Designing a minibinder against a MazG pyrophosphohydrolase

A helical surface that mixes hydrophobic side chains with both acids and bases poses a chemical problem: a binder must cover the greasy parts without burying charges unpaired. The target here was such a surface, on the MazG-domain NTP pyrophosphohydrolase of the Pseudomonas syringae group.

Target sequence: MAPIARQQERPLSLPEYALKASISYRFKNAPKALQVLRFGFFGEVGGLLSSVKKAERDRLEETQSEVAAEELGDALWYLIRAAAVLNFTPDEIGESCLKVLRQRFKERAPPAIATVNFRHIDALINSRRQEDGSSSRVVQLGALAHAAGVFCNMPEAQLHAGPTPTLRDHLGGLLAVTATVKMTP

Starting minibinder, 81 residues: MSERRRERILAILEAILRKAEEEGDEQLAKAVREVMEMGRDPREFEYFLAFFGYGFVKHEKLNYPETAREAERRFRRRARR

Backbone model:
């Protein structure tokens, strides 16, 4: 008998995701990279809204959750690459994401997490839904679209000022809303 | 349904892997092998696809559009059998 199960695949960490995303990043003109990445993120959010509405209108073979997961993965890629170009580490964005998710309930700041993974984010979102109920999917999609637009509209001077706490927290908020939409049925 | 999407994605990644190996792109080949291995675990499949696999696959399809198109056609033929 083996009372301890074999080592299972561990949750994907944000640093591991960022590393893999960097390999598929092939844009050449670095001075325009932030425009490509911000517009790419916004475009994928628009595609998500379109895909969700289309799935509700048309009887698609796939569940709405499966359709949304594809578009959210596309958006996440752009978000993580944009954070890298703006000189944030993946863990800075992940910790900011967890902070944003906690703020609504006046929770004490927990000890820092050495490496943030996607299960940390999902668990926090899930526990909040069970305690407070959930906002509708429409509200969460609207929040995501709004945040993407704010990112697109940021002045370039703000982006080039360096990795400021304000910019970090906006990116953390983008990740939080993206993950919340993923968790909304 | 998730199994069908998983099989399709793995088929596309396998074709991209072969193309990367033919071109000597060892960095890409290594990354694709790692992504394919992550995608083979059914317990993690939904989280893998939502946060990693689709974004990675989409951008590699843009880098290798002919390879991806052919792999998808072959997958569809097998699925209709």
């Amino acid at each position: 008998m083996a009372p301890i199960a074999r080592q299972q695949e561990r949750p994907l960490s944000l640093p591991e995701y960022a590393l893999k995303a960097s390999i598929s990043y092939r844009f050449k003109n670095a001075p325009k990279a932030l425009q490509v990445l911000r517009f790419g993120f916004f475009g994928e959010v628009g595609g998500l809204l379109s895909s969700v509405k289309k799935a509700e209108r048309d009887r698609l073979e796939e569940t709405q959750s499966e359709v949304a997961a594809e578009e959210l993965g596309d958006a996440l890629w752009y978000l993580i690459r944009a954070a890298a170009v703006l000189n944030f580490t993946p863990d800075e964005i992940g910790e900011s994401c967890l902070k944003v998710l906690r703020q609504r309930f006046k929770e004490r700041a927990p000890p820092a997490i050495a490496t943030v993974n996607f299960r940390h984010i999902d668990a926090l979102i899930n526990s909040r839904r069970q305690e407070d109920g959930s906002s509708s999917r429409v509200v969460q999609l609207g929040a995501l679209a709004h945040a993407a637009g704010v990112f697109c509209n940021m002045p370039e001077a703000q982006l080039h000022a360096g990795p400021t706490p304000t910019l970090r927290d906006h990116l953390g908020g983008l990740l939080a809303v993206t993950a919340t939409v993923k968790m909304t049925p | 349904m998730s199994e069908r999407r998983r099989e399709r994605i793995l088929a596309i990644l396998e074709a991209i892997l072969r193309k990367a190996e033919e071109e000597g792109d060892e960095q890409l080949a290594k990354a694709v092998r790692e992504v394919m291995e992550m995608g083979r675990d059914p317990r993690e499949f939904e989280y893998f696809l939502a946060f990693f696999g689709y974004g990675f696959v989409k951008h590699e399809k843009l880098n290798y559009p002919e390879t991806a198109r052919e792999a998808e056609r072959r997958f569809r033929r097998r699925a209709r059998r």

All structures and binding outcomes below were estimated by computation, and none was measured. Each round made substitutions in the reference, the best binder up to that point.

1. Binding after F52G+E60L was predicted to be far better than that of the start, which had no reliable pose. The backbone of loop residue Gly52 hydrogen-bonded to target Tyr17, while Leu60 in helix 4 rested against target Ser24. Their contributions could not be separated, and both entered the reference.

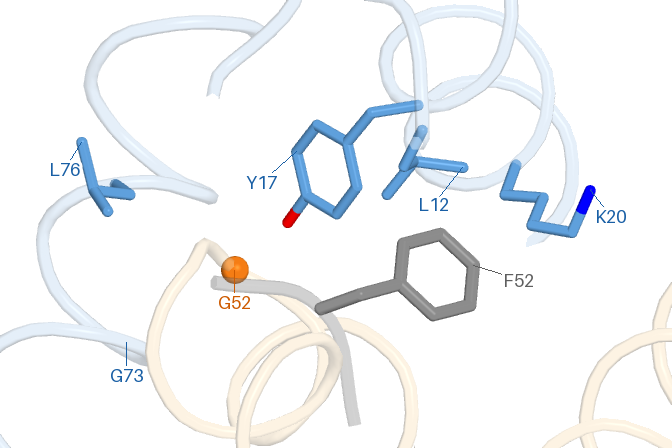
F52G near target Tyr17, Gly73 and Leu76, with the old side chain gray, the new residue orange and target residues blue. In every panel, a dashed line is a polar contact in that particular model; the text goes by what most predictions agree on, which may be fewer bonds.

2. With D41A+F51R, contact with the target was expected to strengthen. Loop position 41 made no lasting contact in either form. Phe51 had lain against target Phe118, Asp122 and Lys182; Arg51 kept the Phe118 packing and formed a salt bridge with Asp122, which plausibly outweighed repulsion from Lys182. Both substitutions were carried forward.

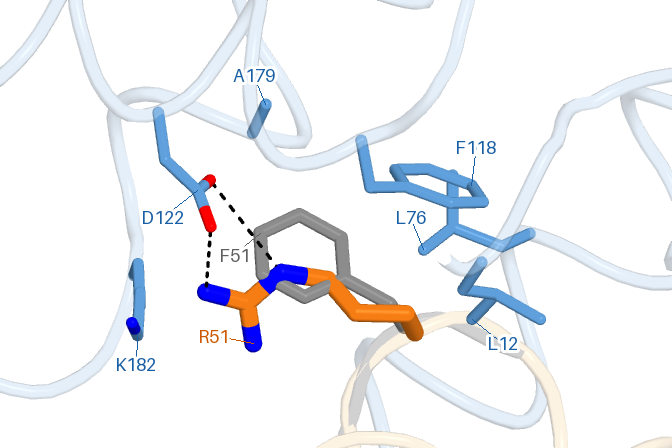
F51R among target Phe118, Asp122, Ala179 and Lys182.

3. Adding E37W made predicted binding tighter. Glu37 in helix 2 had no steady partner, whereas tryptophan packed against target Ile4, probably shielding some hydrophobic surface. Binder Ala50 and Arg51 also gained hydrogen bonds to the backbone of target Gly73 and Ala179, respectively. This variant became the reference.

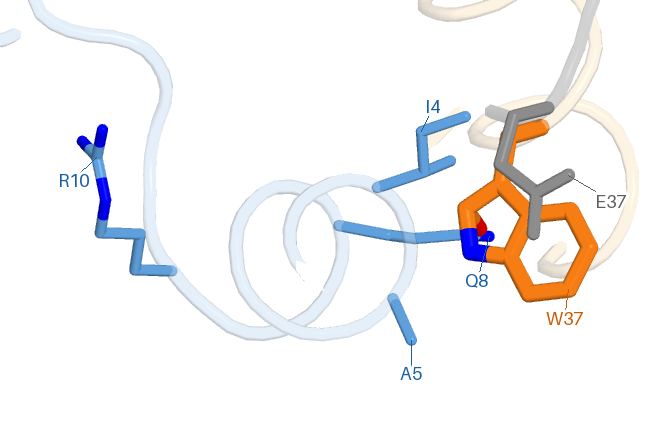
E37W beside target Ile4, Ala5 and Gln8.

4. With L28F, the modelled binder gripped the target worse. Leu28 in helix 2 had packed against target Ile23, and phenylalanine reached target Arg26 as well. However, binder Leu60 left target Ser24, suggesting that the larger ring disturbed neighbouring packing. Leu28 stayed.

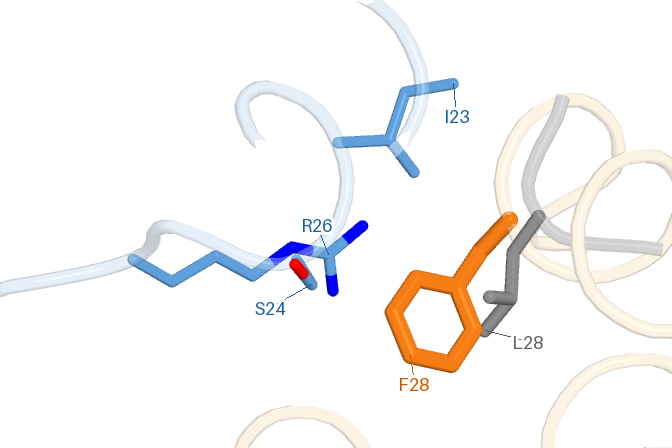
L28F beside target Ile23, Ser24 and Arg26.

5. Computed binding after R5A was on par with that of the reference, which was retained. Alanine removed the salt bridges from helix 1 to target Glu66 and Glu70. Such pairs may yield little net benefit, because forming them costs each charge some hydration.

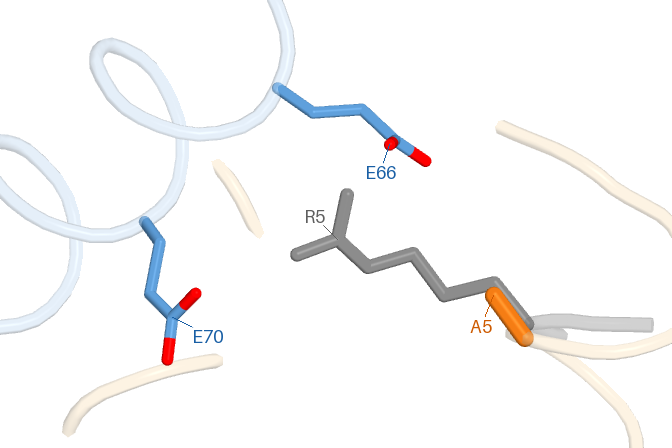
R5A opposite target Glu66 and Glu70.

6. When Q27R+W37E was applied, predicted binding persisted about unchanged. Arg27 in helix 2 lay against target Ile23, as glutamine had, while Glu37 gave up target Ile4. Given round 3, arginine may have offset the loss of tryptophan, although the contacts did not show how. Neither substitution was kept.

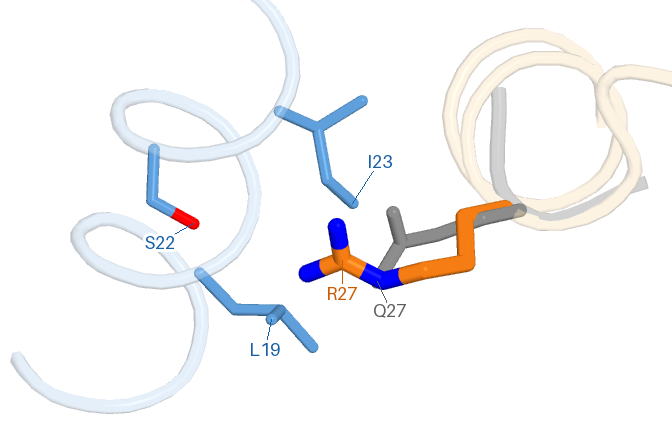
Q27R near target Leu19, Ser22 and Ile23.

7. Adding E34Q+R51Y made modelled binding far weaker. At position 34 in helix 2, a salt bridge to target Lys20 became a hydrogen bond, and the same happened between position 51 and target Asp122. Tyrosine's wider packing, which reached target Leu76, apparently did not compensate for the lost charge pairing. Either substitution could have been responsible, and both were dropped.

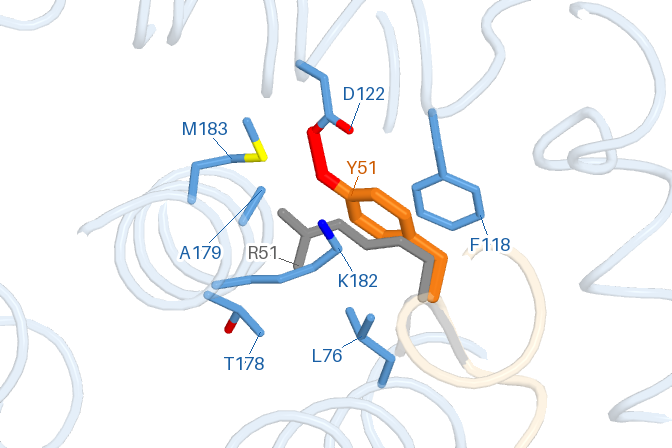
R51Y among target Leu76, Phe118, Asp122 and Lys182.

8. With W37E+L62E, the binder was predicted to grip far worse, so the reference stood. Packing against target Ile4 disappeared, as did the hydrogen bonds gained in round 3. Position 62 in helix 4 had no stable target partner before or after, so direct contacts did not explain any added cost of glutamate there.

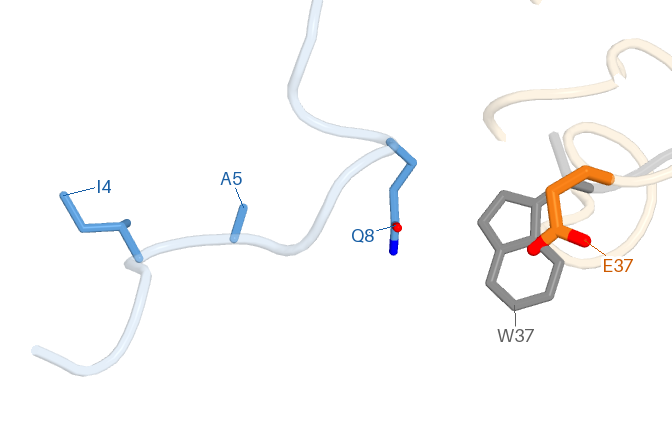
W37E beside target Ile4, Ala5 and Gln8.

9. Binding after R5L+W37E was computed to be worse than that of the reference. Leu5 only grazed target Glu66, where arginine had formed a salt bridge, and position 37 again lost target Ile4. Since Arg5 had been dispensable in round 5, removing tryptophan was the likelier cause. The pair was set aside.

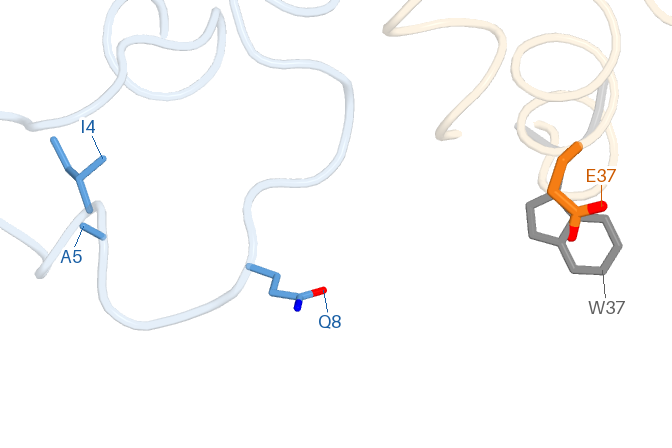
W37E with target Ile4, Ala5 and Gln8 nearby.

10. When F48S+R51P was applied, contact was expected to weaken greatly, and the binder could no longer be placed reliably. Phe48 in helix 3 had covered target Leu12, and Arg51 had paired with target Asp122. Serine offers little hydrophobic surface, and proline lacks charge and constrains the backbone, so either might have unseated the binder. Neither was adopted.

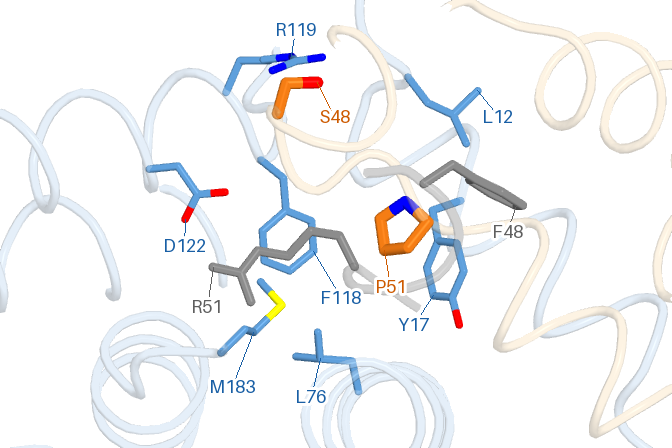
F48S+R51P laid onto the reference pose, near target Leu12, Phe118 and Asp122.

11. Adding E34L+Y54S made predicted binding much weaker. Leu34 touched target Lys20 but could not pair with its charge. Tyr54 in helix 4 had spread over target Ala69, Glu70 and Gly73; serine covered less, although it hydrogen-bonded to target Glu70 and Asp74. The new bonds seemingly fell short of the combined losses, and the reference remained.

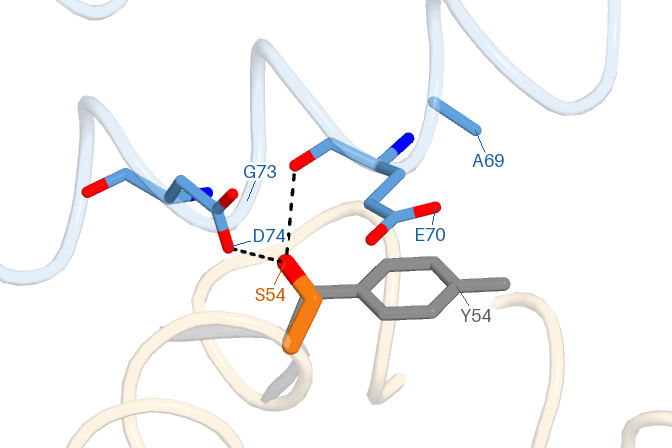
Y54S against target Ala69, Glu70, Gly73 and Asp74.

12. With R51Y+G53L, the computed grip was far worse, and the pose shifted. Tyr51 lay against target Ala69, Leu72 and Lys182, with no bond to Asp122. Gly53 in helix 4 had brushed target Tyr17, yet leucine found no steady contact, perhaps because its bulk did not fit the original arrangement. Both substitutions were discarded.

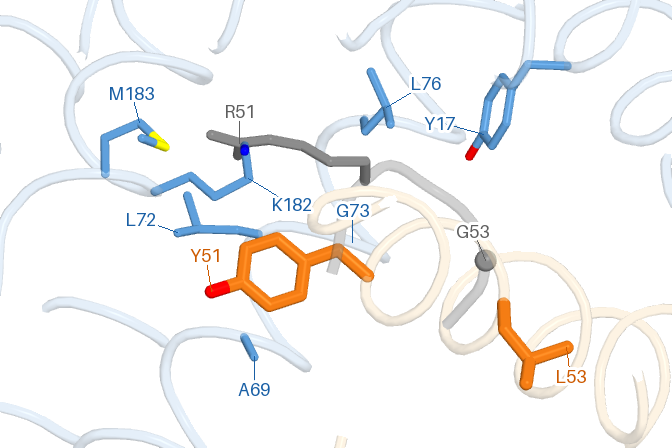
R51Y+G53L near target Tyr17, Ala69, Leu72 and Lys182.

13. Predicted binding after E34H+Y54I fell far below that of the reference, which stayed in place. His34 offered target Lys20 a hydrogen bond instead of a salt bridge. Ile54 packed against target Glu70, Gly73 and Asp74 but missed Ala69, and binder Ala50 lost its backbone bond to Gly73. Lost charge, or a β-branched residue poorly suited to a helix, could have contributed.

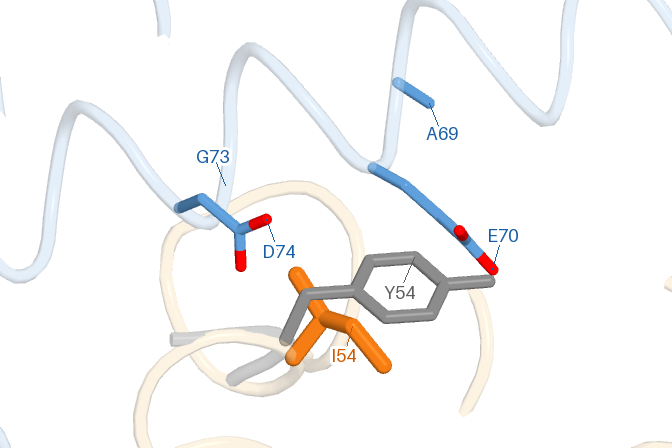
Y54I against target Ala69, Glu70, Gly73 and Asp74.

14. When W37S+N63Q was applied, modelled binding weakened sharply. Ser37 did not reach target Ile4. Asn63 in helix 4 had hydrogen-bonded to the backbone of target Ser24 and leaned on target Arg26, whereas glutamine, one methylene longer, merely skimmed that patch. Both losses may have mattered, and neither substitution was kept.

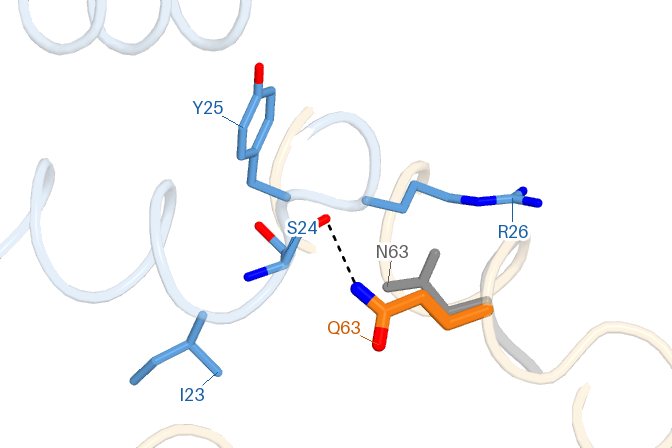
N63Q beside target Ile23, Ser24 and Arg26.

15. Adding Q27R+G52L left expected binding about the same. Arg27 made only glancing contact around target Ile23. Leu52 exchanged glycine's backbone hydrogen bond for packing against target Tyr17, Ala21, Leu76, Trp77 and Ile80, while binder Arg51 and Gly55 lost bonds to the target backbone. Gains and losses may have cancelled, and the reference was unchanged.

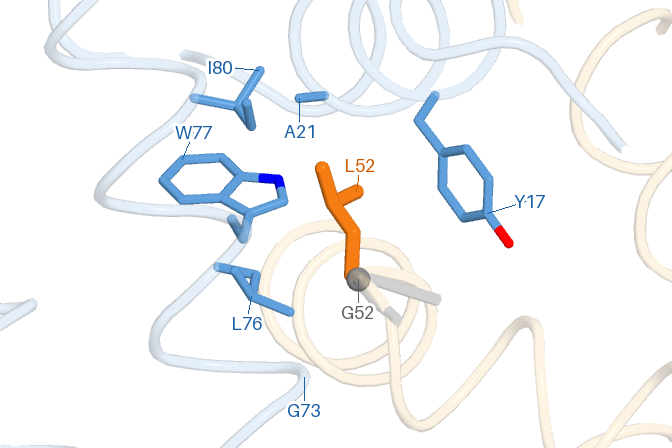
G52L among target Tyr17, Ala21, Leu76, Trp77 and Ile80.

The best design overall was that of round 3, carrying E37W+D41A+F51R+G52 in place of Phe52, along with E60L. Its interface was confidently modelled, and it was predicted to bind far better than the start.

Final sequence: MSERRRERILAILEAILRKAEEEGDEQLAKAVREVMWMGRAPREFEYFLARGGYGFVKHLKLNYPETAREAERRFRRRARR

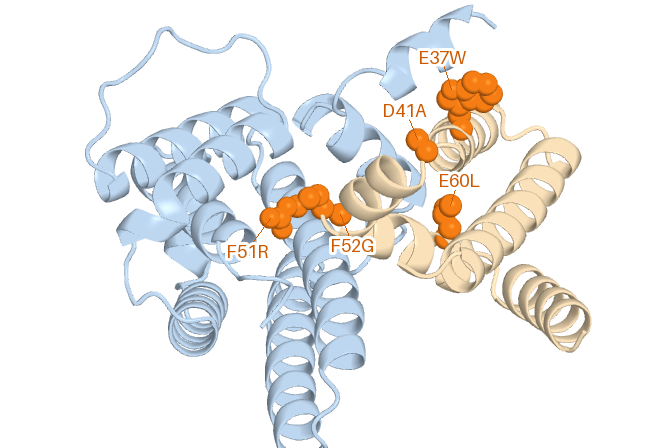
The final complex, with the target pale blue, the binder pale orange and side chains that differ from the start as orange spheres.

The predictions favored a binder that laid the backbone of residues 50 to 55 close to target Tyr17 and Gly73, with arginine at 51 facing target Asp122 and glutamate at 34 facing target Lys20. Around these sat aromatic residues at binder positions 37, 48 and 54, leucines at 28 and 60, glycine at 53 and a short amide at 63. Of these preferences, only Trp37 and Leu28 were tested singly; the rest were inferred from paired substitutions. Binder positions 5, 27 and 52 tolerated some change. The predictions argued against variants that neutralized 34 or 51, enlarged 28 or 53, removed the rings at 48 or 54, or placed an acid at 62.